Biochemist: The target is the actinobacterial type of integration host factor, a DNA-binding protein from Corynebacterium, possibly just one domain of it. Our binder is a nanobody.

Target sequence: MALPTLTPGQRKAALDAAHATRTARAQIKRNLKAGTLDPAQVLCSRGDKNIGGITVVQFIAALPRYGRARAKNICTELGIDPGKHLRALGDIQAFRLAHRITPTNKEN

Starting nanobody: QVQLVESGGALVQPGGSLRLSCAASGFLLSGSMVRWYRQAPGKEREWVAGMYWKSNTGSYEDSVKGRFTISRDDARNTVYLQMNSLKPEDTAVYYCNVVRGRNYWGQGTQVTVSS

Predicted complex (target, then binder):
Amino acid sequence: MALPTLTPGQRKAALDAAHATRTARAQIKRNLKAGTLDPAQVLCSRGDKNIGGITVVQFIAALPRYGRARAKNICTELGIDPGKHLRALGDIQAFRLAHRITPTNKEN
Amino acid sequence: QVQLVESGGALVQPGGSLRLSCAASGFLLSGSMVRWYRQAPGKEREWVAGMYWKSNTGSYEDSVKGRFTISRDDARNTVYLQMNSLKPEDTAVYYCNVVRGRNYWGQGTQVTVSS
């Protein structure tokens, strides 16, 4: 059972892809903090490679006026492991999270 | 111009069924979170059901679970609430809510369950 080893070019491409993913996730979190990216739309797209690797606690803590402590409390309230990746959220969990972070009686 | 229009509310007897519709115009519902709320006289507006537009599965408030089903029709840009086994406590004005950067609300449709 001999698996082919990656060529030097294949190894470089894999490393470049990993760096790009980490950079894209950092940008997503910055945009959530800045309020320029809609959190409900991010959850809707949680299957995306760049979005799906963010953890639930990281996602909530990136939102404006949310800290890590508040994020953990929300995870407890919803019965969601704070270390779970967004891509692993089922449709019901994703809805419940989006619903919890989207108030109904605010203007705008 | 964005609009949400609910319809389908009626007077029905206990145990009856109704299907509410929420038709959207001015934007596509794709990717939006959709919620149904209701407000009985003298009470606060309460959440009933919701889903993401792309979801196959709805989420429900405990008292309606198993009786109500949220669904969608992409061709008509419409979301539905099928309400079965209706009880007098389901009497309320039902509102459609869509979240897309902000909250959008319809005008409401009256459901009355009475013998």
């Amino acid at each position: 059972m001999a698996l082919p080893t990656l060529t030097p070019g294949q190894r470089k491409a894999a490393l470049d892809a990993a760096h790009a993913t980490r950079t894209a996730r950092a940008q997503i979190k910055r945009n959530l903090k800045a309020g320029t990216l809609d959190p409900a739309q991010v959850l809707c797209s949680r299957g995306d490679k760049n979005i799906g690797g963010i953890t639930v606690v990281q996602f909530i803590a990136a939102l404006p006026r949310y800290g890590r402590a508040r994020a953990k409390n929300i995870c407890t309230e919803l019965g969601i492991d704070p270390g779970k990746h967004l891509r692993a959220l089922g449709d019901i969990q994703a809805f419940r999270l989006a619903h919890r972070i989207t108030p109904t009686n605010k203007e705008n | 111009q964005v609009q949400l229009v609910e319809s389908g509310g009626a007077l029905v007897q206990p145990g009856g069924s109704l299907r509410l519709s929420c038709a959207a115009s001015g934007f596509l519902l794709s990717g939006s979170m959709v919620r149904w709320y209701r407000q009985a006289p003298g009470k606060e507006r309460e959440w009933v059901a919701g889903m993401y537009w792309k979801s196959n599965t709805g989420s429900y408030e405990d008292s309606v679970k198993g009786r109500f089903t949220i669904s969608r029709d992409d061709a008509r840009n419409t979301v539905y609430l099928q309400m079965n086994s209706l009880k007098p406590e389901d009497t309320a004005v039902y509102y459609c809510n869509v979240v897309r950067g902000r909250n959008y609300w319809g005008q409401g449709t009256q459901v009355t369950v009475s013998s």

Where does it sit?

Structural biologist: Against the target's helical stretches around A40 to C44 and D91 to H99, and the loop from T102 onward. Numbering runs sequentially along each chain, with no antibody scheme. Every structure here is computed, and every shift in binding is a prediction rather than a measurement.

Biochemist: Changes are always in the nanobody, and each variant is compared with the best design so far, the reference. What about G50D, Y52H and R100K?

Structural biologist: In CDR2, G50 grazes target F95, while Y52 hydrogen-bonds to the backbone of target A40 and lies against A40, L43, C44, A94, F95 and A98. R100, in CDR3, skims target D38. The variant is expected to be a much weaker binder, with no reliable placement. An acid and a more polar ring may suit this greasy patch poorly, but the changes can't be separated.

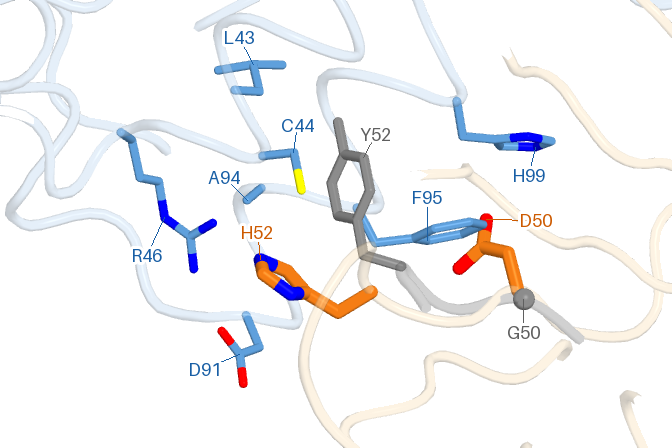
Y52H and G50D overlaid on the reference pose near target L43, C44 and F95, with old side chains gray, new ones orange and target residues blue. Each close-up shows one of several predicted models, with close polar atoms joined by dashes; some don't hold up in repeat predictions, and the text doesn't count them.

Biochemist: And N103K alone?

Structural biologist: N103, in CDR3, hydrogen-bonds to the backbone of target P103. With lysine we expect a far weaker binder, and the model finds no convincing arrangement. Perhaps a long, charged side chain fits badly against this loop.

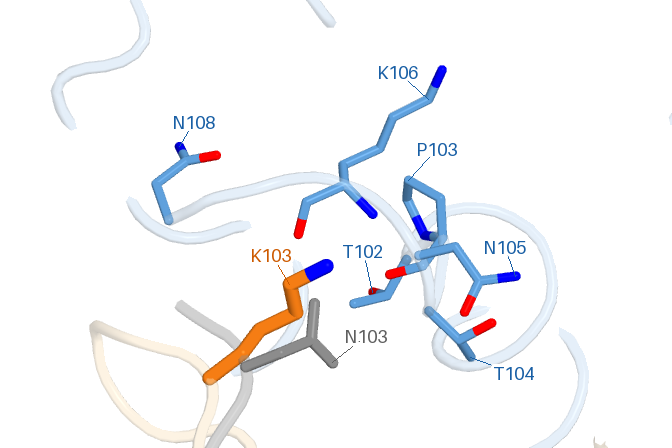
N103K overlaid on the reference pose beside target P103, T104 and N105.

Biochemist: What does M33L do?

Structural biologist: M33, in CDR1, rests against target F95, A98, H99 and T102. Leucine is expected to give a stronger binder, so this becomes the reference. It keeps F95 and A98, and nanobody R102 gains a salt bridge to target E107. A compact, less flexible hydrophobic side chain may fit more neatly here.

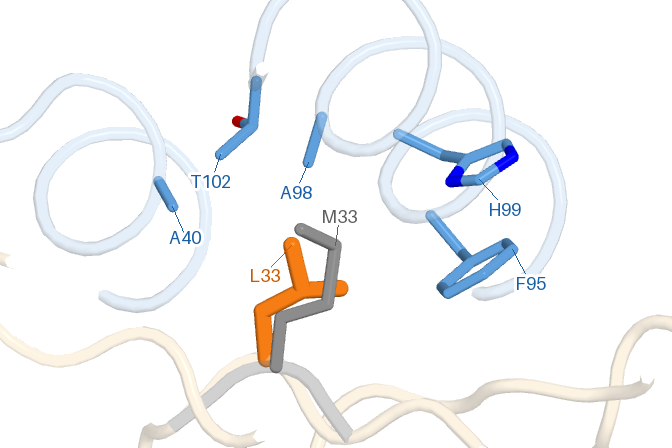
M33L with target F95, A98, H99 and T102.

Biochemist: How about G50R with Y104F?

Structural biologist: G50 lies at the edge of target F95, and CDR3's Y104 brushes target E107. A much weaker binder is expected, without a dependable pose. Arginine may not fit where glycine sat, though the lost tyrosine hydroxyl could also matter.

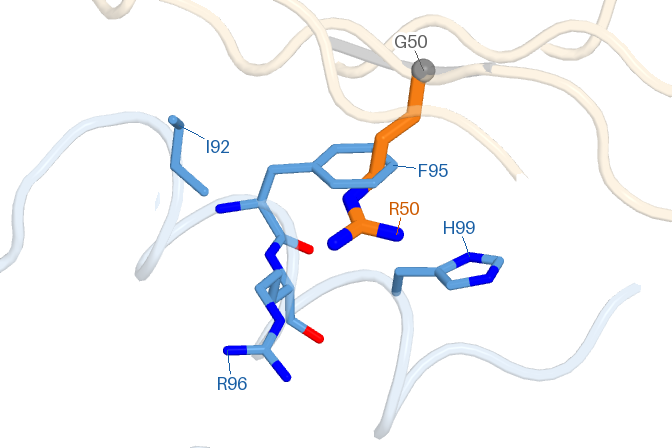
G50R overlaid on the reference pose near target F95, R96 and H99.

Biochemist: Suppose we combine Y52T and N103L.

Structural biologist: Y52 covers the target patch from A40 to A98, while N103 bonds to target P103 and leans on T104 and N105. Expected binding is about the same, so the reference stays. Threonine reaches only C44 and F95, and leucine keeps T104 and N105 without the hydrogen bond. Nanobody G31 also loses its backbone bond to target Q41. Either these interactions are dispensable or something offsets their loss.

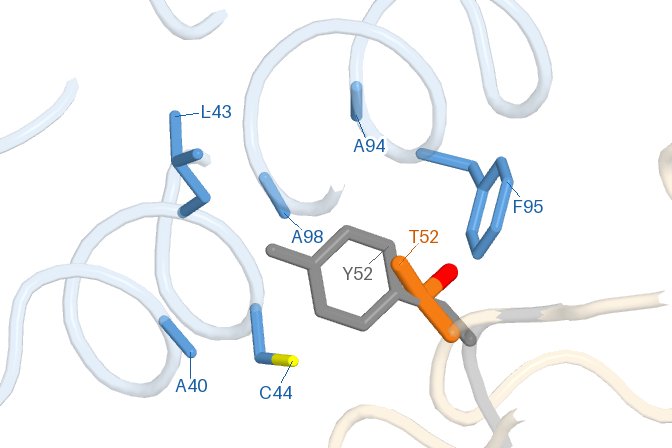
Y52T with target A40, L43, C44 and F95.

Biochemist: What happens with L33Y?

Structural biologist: L33 sits against target F95 and A98. Tyrosine is expected to make a far weaker binder, one that can't be placed with confidence. Since methionine and leucine are both accommodated, the broad, rigid ring probably crowds the target helix.

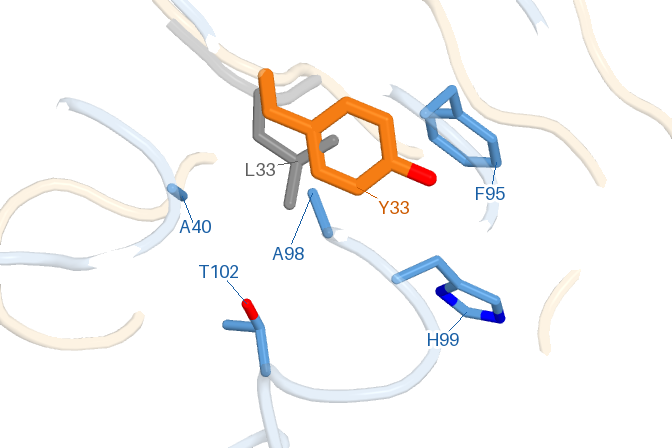
L33Y overlaid on the reference pose near target F95, A98 and H99.

Biochemist: And R100K together with N103Q?

Structural biologist: R100 only brushes target D38 and Q41, and N103 holds the backbone of target P103. This variant is expected to be a stronger binder, and both changes carry forward. K100 remains peripheral. Q103 keeps the P103 bond and lies against target T102 and N105. Nanobody W105 gains a hydrogen bond to target N105, while nanobody R102 loses its salt bridge. A longer neutral amide may suit the loop, although neither change is isolated.

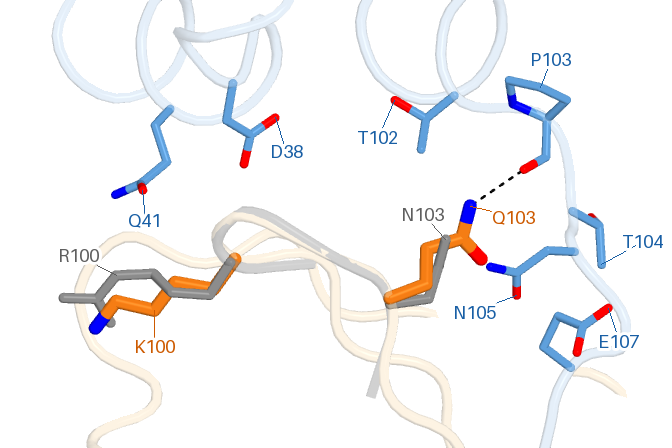
N103Q and R100K with target D38, Q41, P103 and N105.

Biochemist: What of L33G, Y52F and S55Q?

Structural biologist: L33 now meets target A40, F95 and A98, Y52 bonds to the backbone of target A40, and CDR2's S55 hydrogen-bonds to target D91. We expect a much weaker binder, and no trustworthy complex emerges. Stripping away the leucine side chain could leave a cavity, but the other changes may contribute.

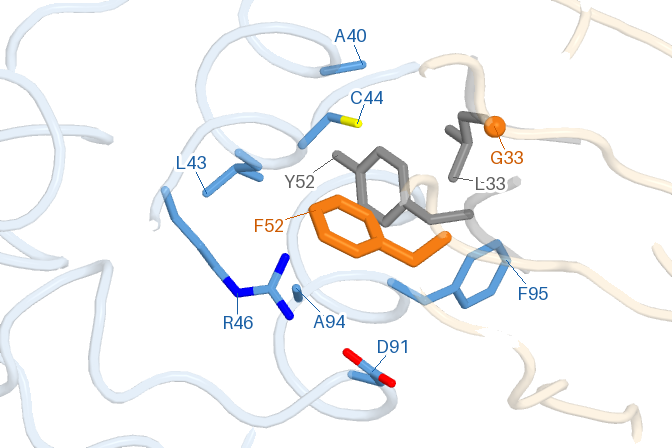
Y52F and L33G overlaid on the reference pose near target A40, C44 and F95.

Biochemist: How do V34L, Y52L and T57S fare?

Structural biologist: V34, in CDR1, is marginal to target F95, Y52 spans the hydrophobic patch, and CDR2's T57 touches target I92. Together they are expected to make a much stronger binder, which becomes the reference. L52 gives up the A40 bond but still meets L43, C44, A94, F95 and A98, while L34 stays marginal. Nanobody N56 and S57 make backbone hydrogen bonds to target D91, and L33 reaches target T102. Nanobody S55 loses its bond to D91, and W105 loses some contact with target N105. The smaller leucine may let CDR2 settle against the helix, but the gain belongs to the set.

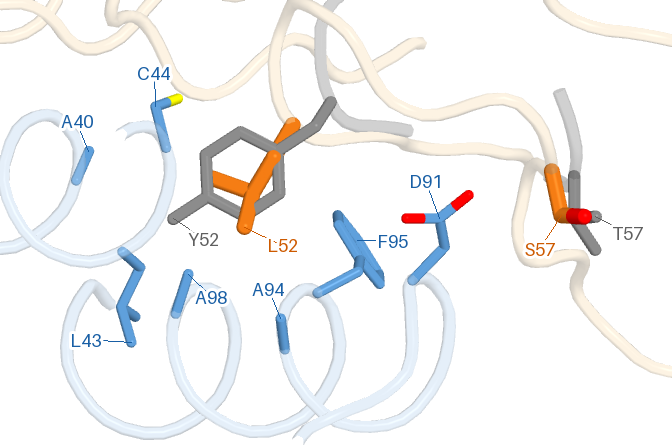
Y52L and T57S with target L43, C44, D91 and F95.

Biochemist: What about L33E and S59F?

Structural biologist: L33 contacts target F95, A98 and T102, and CDR2's S59 also touches F95. The expectation is a far weaker binder, with its position unresolved. Burying a carboxylate is costly, and phenylalanine could crowd F95, so either might be responsible.

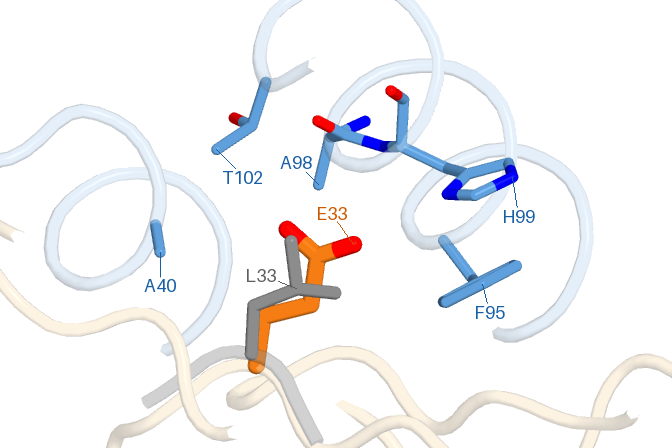
L33E overlaid on the reference pose near target F95, A98 and T102.

Biochemist: And L52K by itself?

Structural biologist: L52 nestles among target L43, C44, A94, F95 and A98. Lysine there is expected to yield a much weaker binder, with no credible docking. This patch accepts tyrosine, threonine and leucine in some designs, so the likely problem is a charge with no partner.

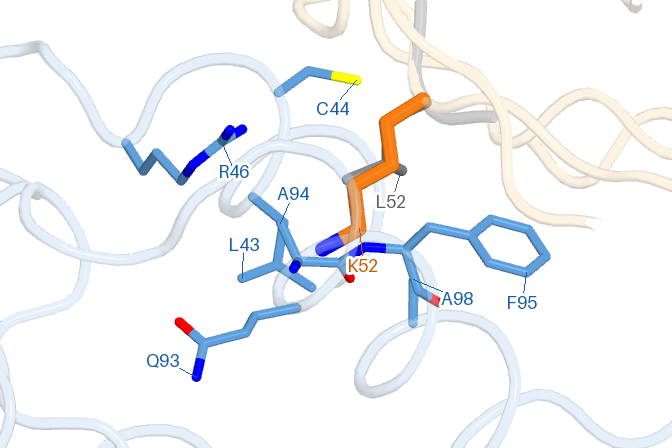
L52K overlaid on the reference pose near target L43, C44 and F95.

Biochemist: Take S32M, R35Q and G50V.

Structural biologist: In CDR1, S32 skims target A40 and C44, while R35 lies against target F95 and H99 and hydrogen-bonds to H99 and the T102 backbone. G50 borders F95. This is expected to be a far weaker binder, and its pose is uncertain. Glutamine may fall short of arginine's partners, and added bulk at the other positions could hurt too.

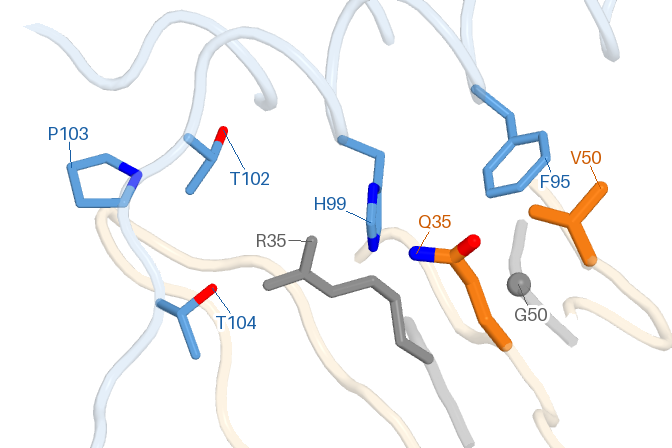
R35Q and G50V with target F95, H99 and T102.

Biochemist: What do G58S and S59R do?

Structural biologist: G58, in CDR2, grazes target I92, and S59 touches target F95. A weaker binder is expected. S58 makes no lasting contact, and R59 reaches I92 and F95 but comes close to target R96. Nanobody S55 regains its bond to target D91, yet S57 loses its own, R35 leaves F95 and L52 leaves target L43. Repulsion between the arginines plausibly unsettles the interface.

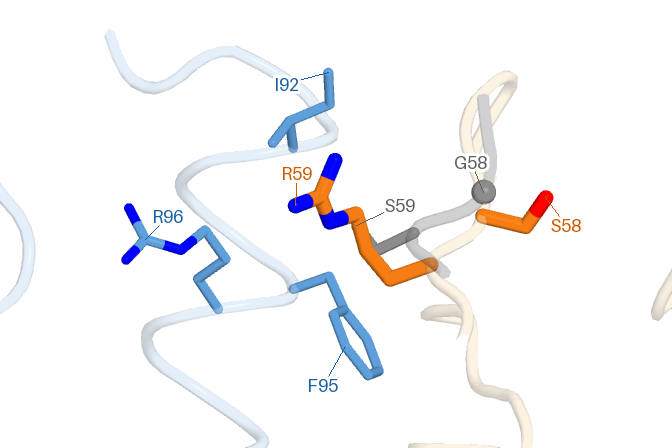
S59R and G58S with target I92, F95 and R96.

Biochemist: And G50R, S55R and V99P?

Structural biologist: G50 is next to target F95, S55 touches target D91, and CDR3's V99 rests on target T102. We expect a much weaker binder, which the model can't position reliably. Arginine at 50 is again a suspect, but R55 adds bulk too, and proline could distort CDR3.

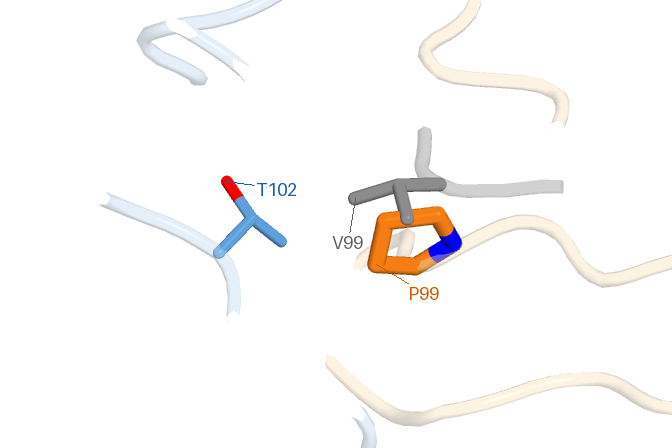
V99P overlaid on the reference pose beside target T102.

Biochemist: How does S32G compare?

Structural biologist: S32 makes only glancing contact with target A40 and C44. The variant is expected to be neither a stronger nor a weaker binder, so serine stays. Glycine is just as peripheral, though nanobody L52 picks up A40. The serine side chain apparently contributes little.

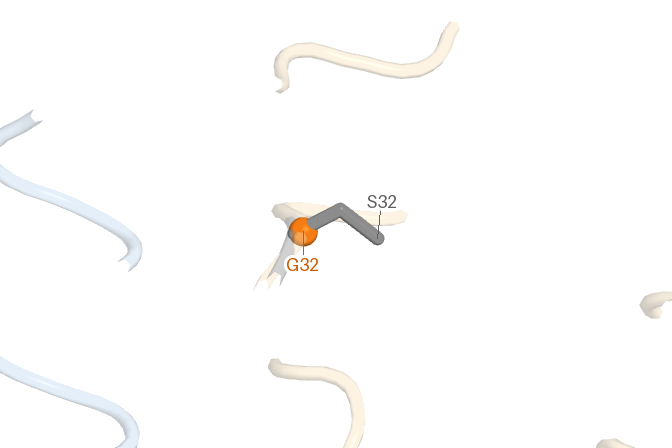
S32G, with no target residue close enough to be drawn.

Biochemist: What about the neighbors G50I and M51I?

Structural biologist: Both original CDR2 residues have only faint contact with target F95. The pair is expected to produce a far weaker binder, with no settled pose. Every variant replacing G50 fares this way, suggesting there is little room there, though each also carries other changes.

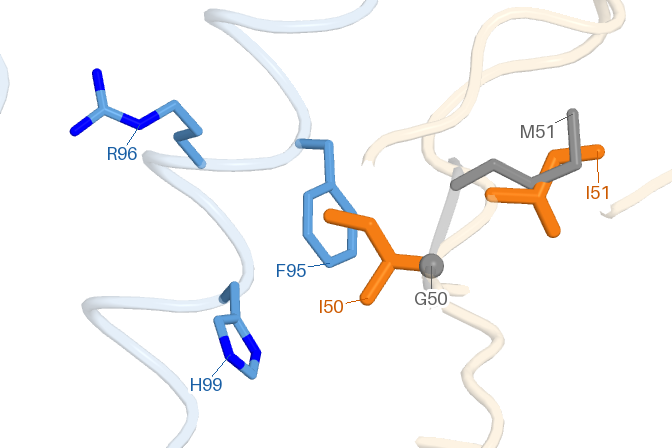
G50I and M51I overlaid on the reference pose near target F95, R96 and H99.

Biochemist: And S57T, which restores the starting residue?

Structural biologist: S57 bonds to target D91 through its backbone. Expected binding is essentially unchanged, and the reference stands. Threonine keeps that bond and adds contact with target I92. This suggests the earlier large gain owes more to Y52L, V34L or both than to T57S.

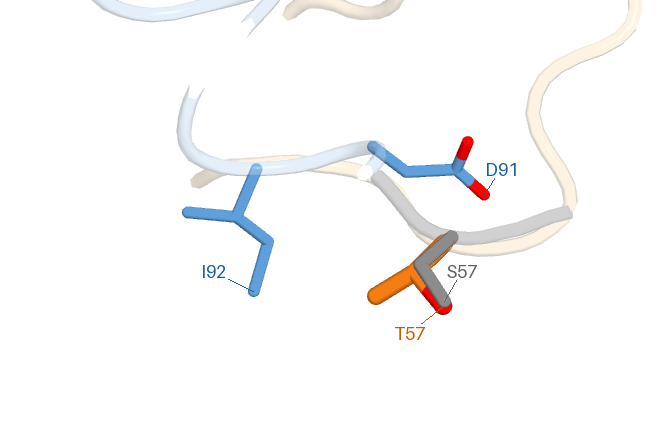
S57T with target D91 and I92.

Biochemist: What if S57T comes with K100N and G101R?

Structural biologist: S57 has its bond to target D91. In CDR3, K100 skims target D38, and G101 makes a backbone hydrogen bond to it. We expect a binder of similar strength, so nothing carries forward. T57 keeps D91 and adds I92, and nanobody L52 gains target A40. N100 stays marginal, and R101 loses the bond, only brushing target T36 and D38. This edge of the interface seems tolerant.

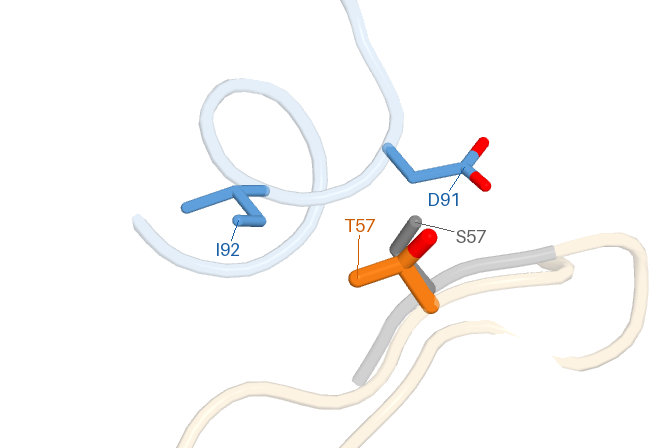
S57T, in the variant that also carries K100N and G101R, with target D91 and I92.

Biochemist: Which design is best overall?

Structural biologist: The one carrying M33L, V34L, Y52L, T57S, R100K and N103Q. It is expected to be a much stronger binder than the starting nanobody, and its modelled interface is confident.

Final nanobody: QVQLVESGGALVQPGGSLRLSCAASGFLLSGSLLRWYRQAPGKEREWVAGMLWKSNSGSYEDSVKGRFTISRDDARNTVYLQMNSLKPEDTAVYYCNVVKGRQYWGQGTQVTVSS

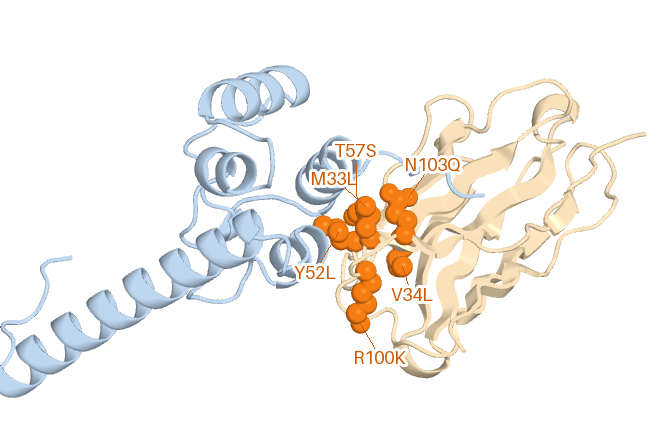
The whole final complex, with the target pale blue, the nanobody pale orange and side chains that differ from the start as orange spheres.

Biochemist: So what does this target want from a binder?

Structural biologist: The predictions favor compact hydrophobic side chains around target F95. Nanobody L33 covers F95, A98 and T102, and L52 fills the patch running to L43 and C44. The nanobody's framework W47 and its R35 lie against target F95 and H99, with arginine supplying hydrogen bonds as well. Backbone bonds from nanobody positions 56 and 57 hold target D91, and serine or threonine serves at 57. Along the target's loop from P103 to N108, the favored design uses a neutral glutamine at nanobody position 103, supported by framework Y37 and W105.

On the nanobody, the predictions argue against tyrosine at 33 and lysine at 52 or 103. With less certainty, because those changes come in groups, they favor keeping G50 and R35, keeping a hydrophobic side chain at 33, and avoiding bulk or positive charge at 59, near target R96.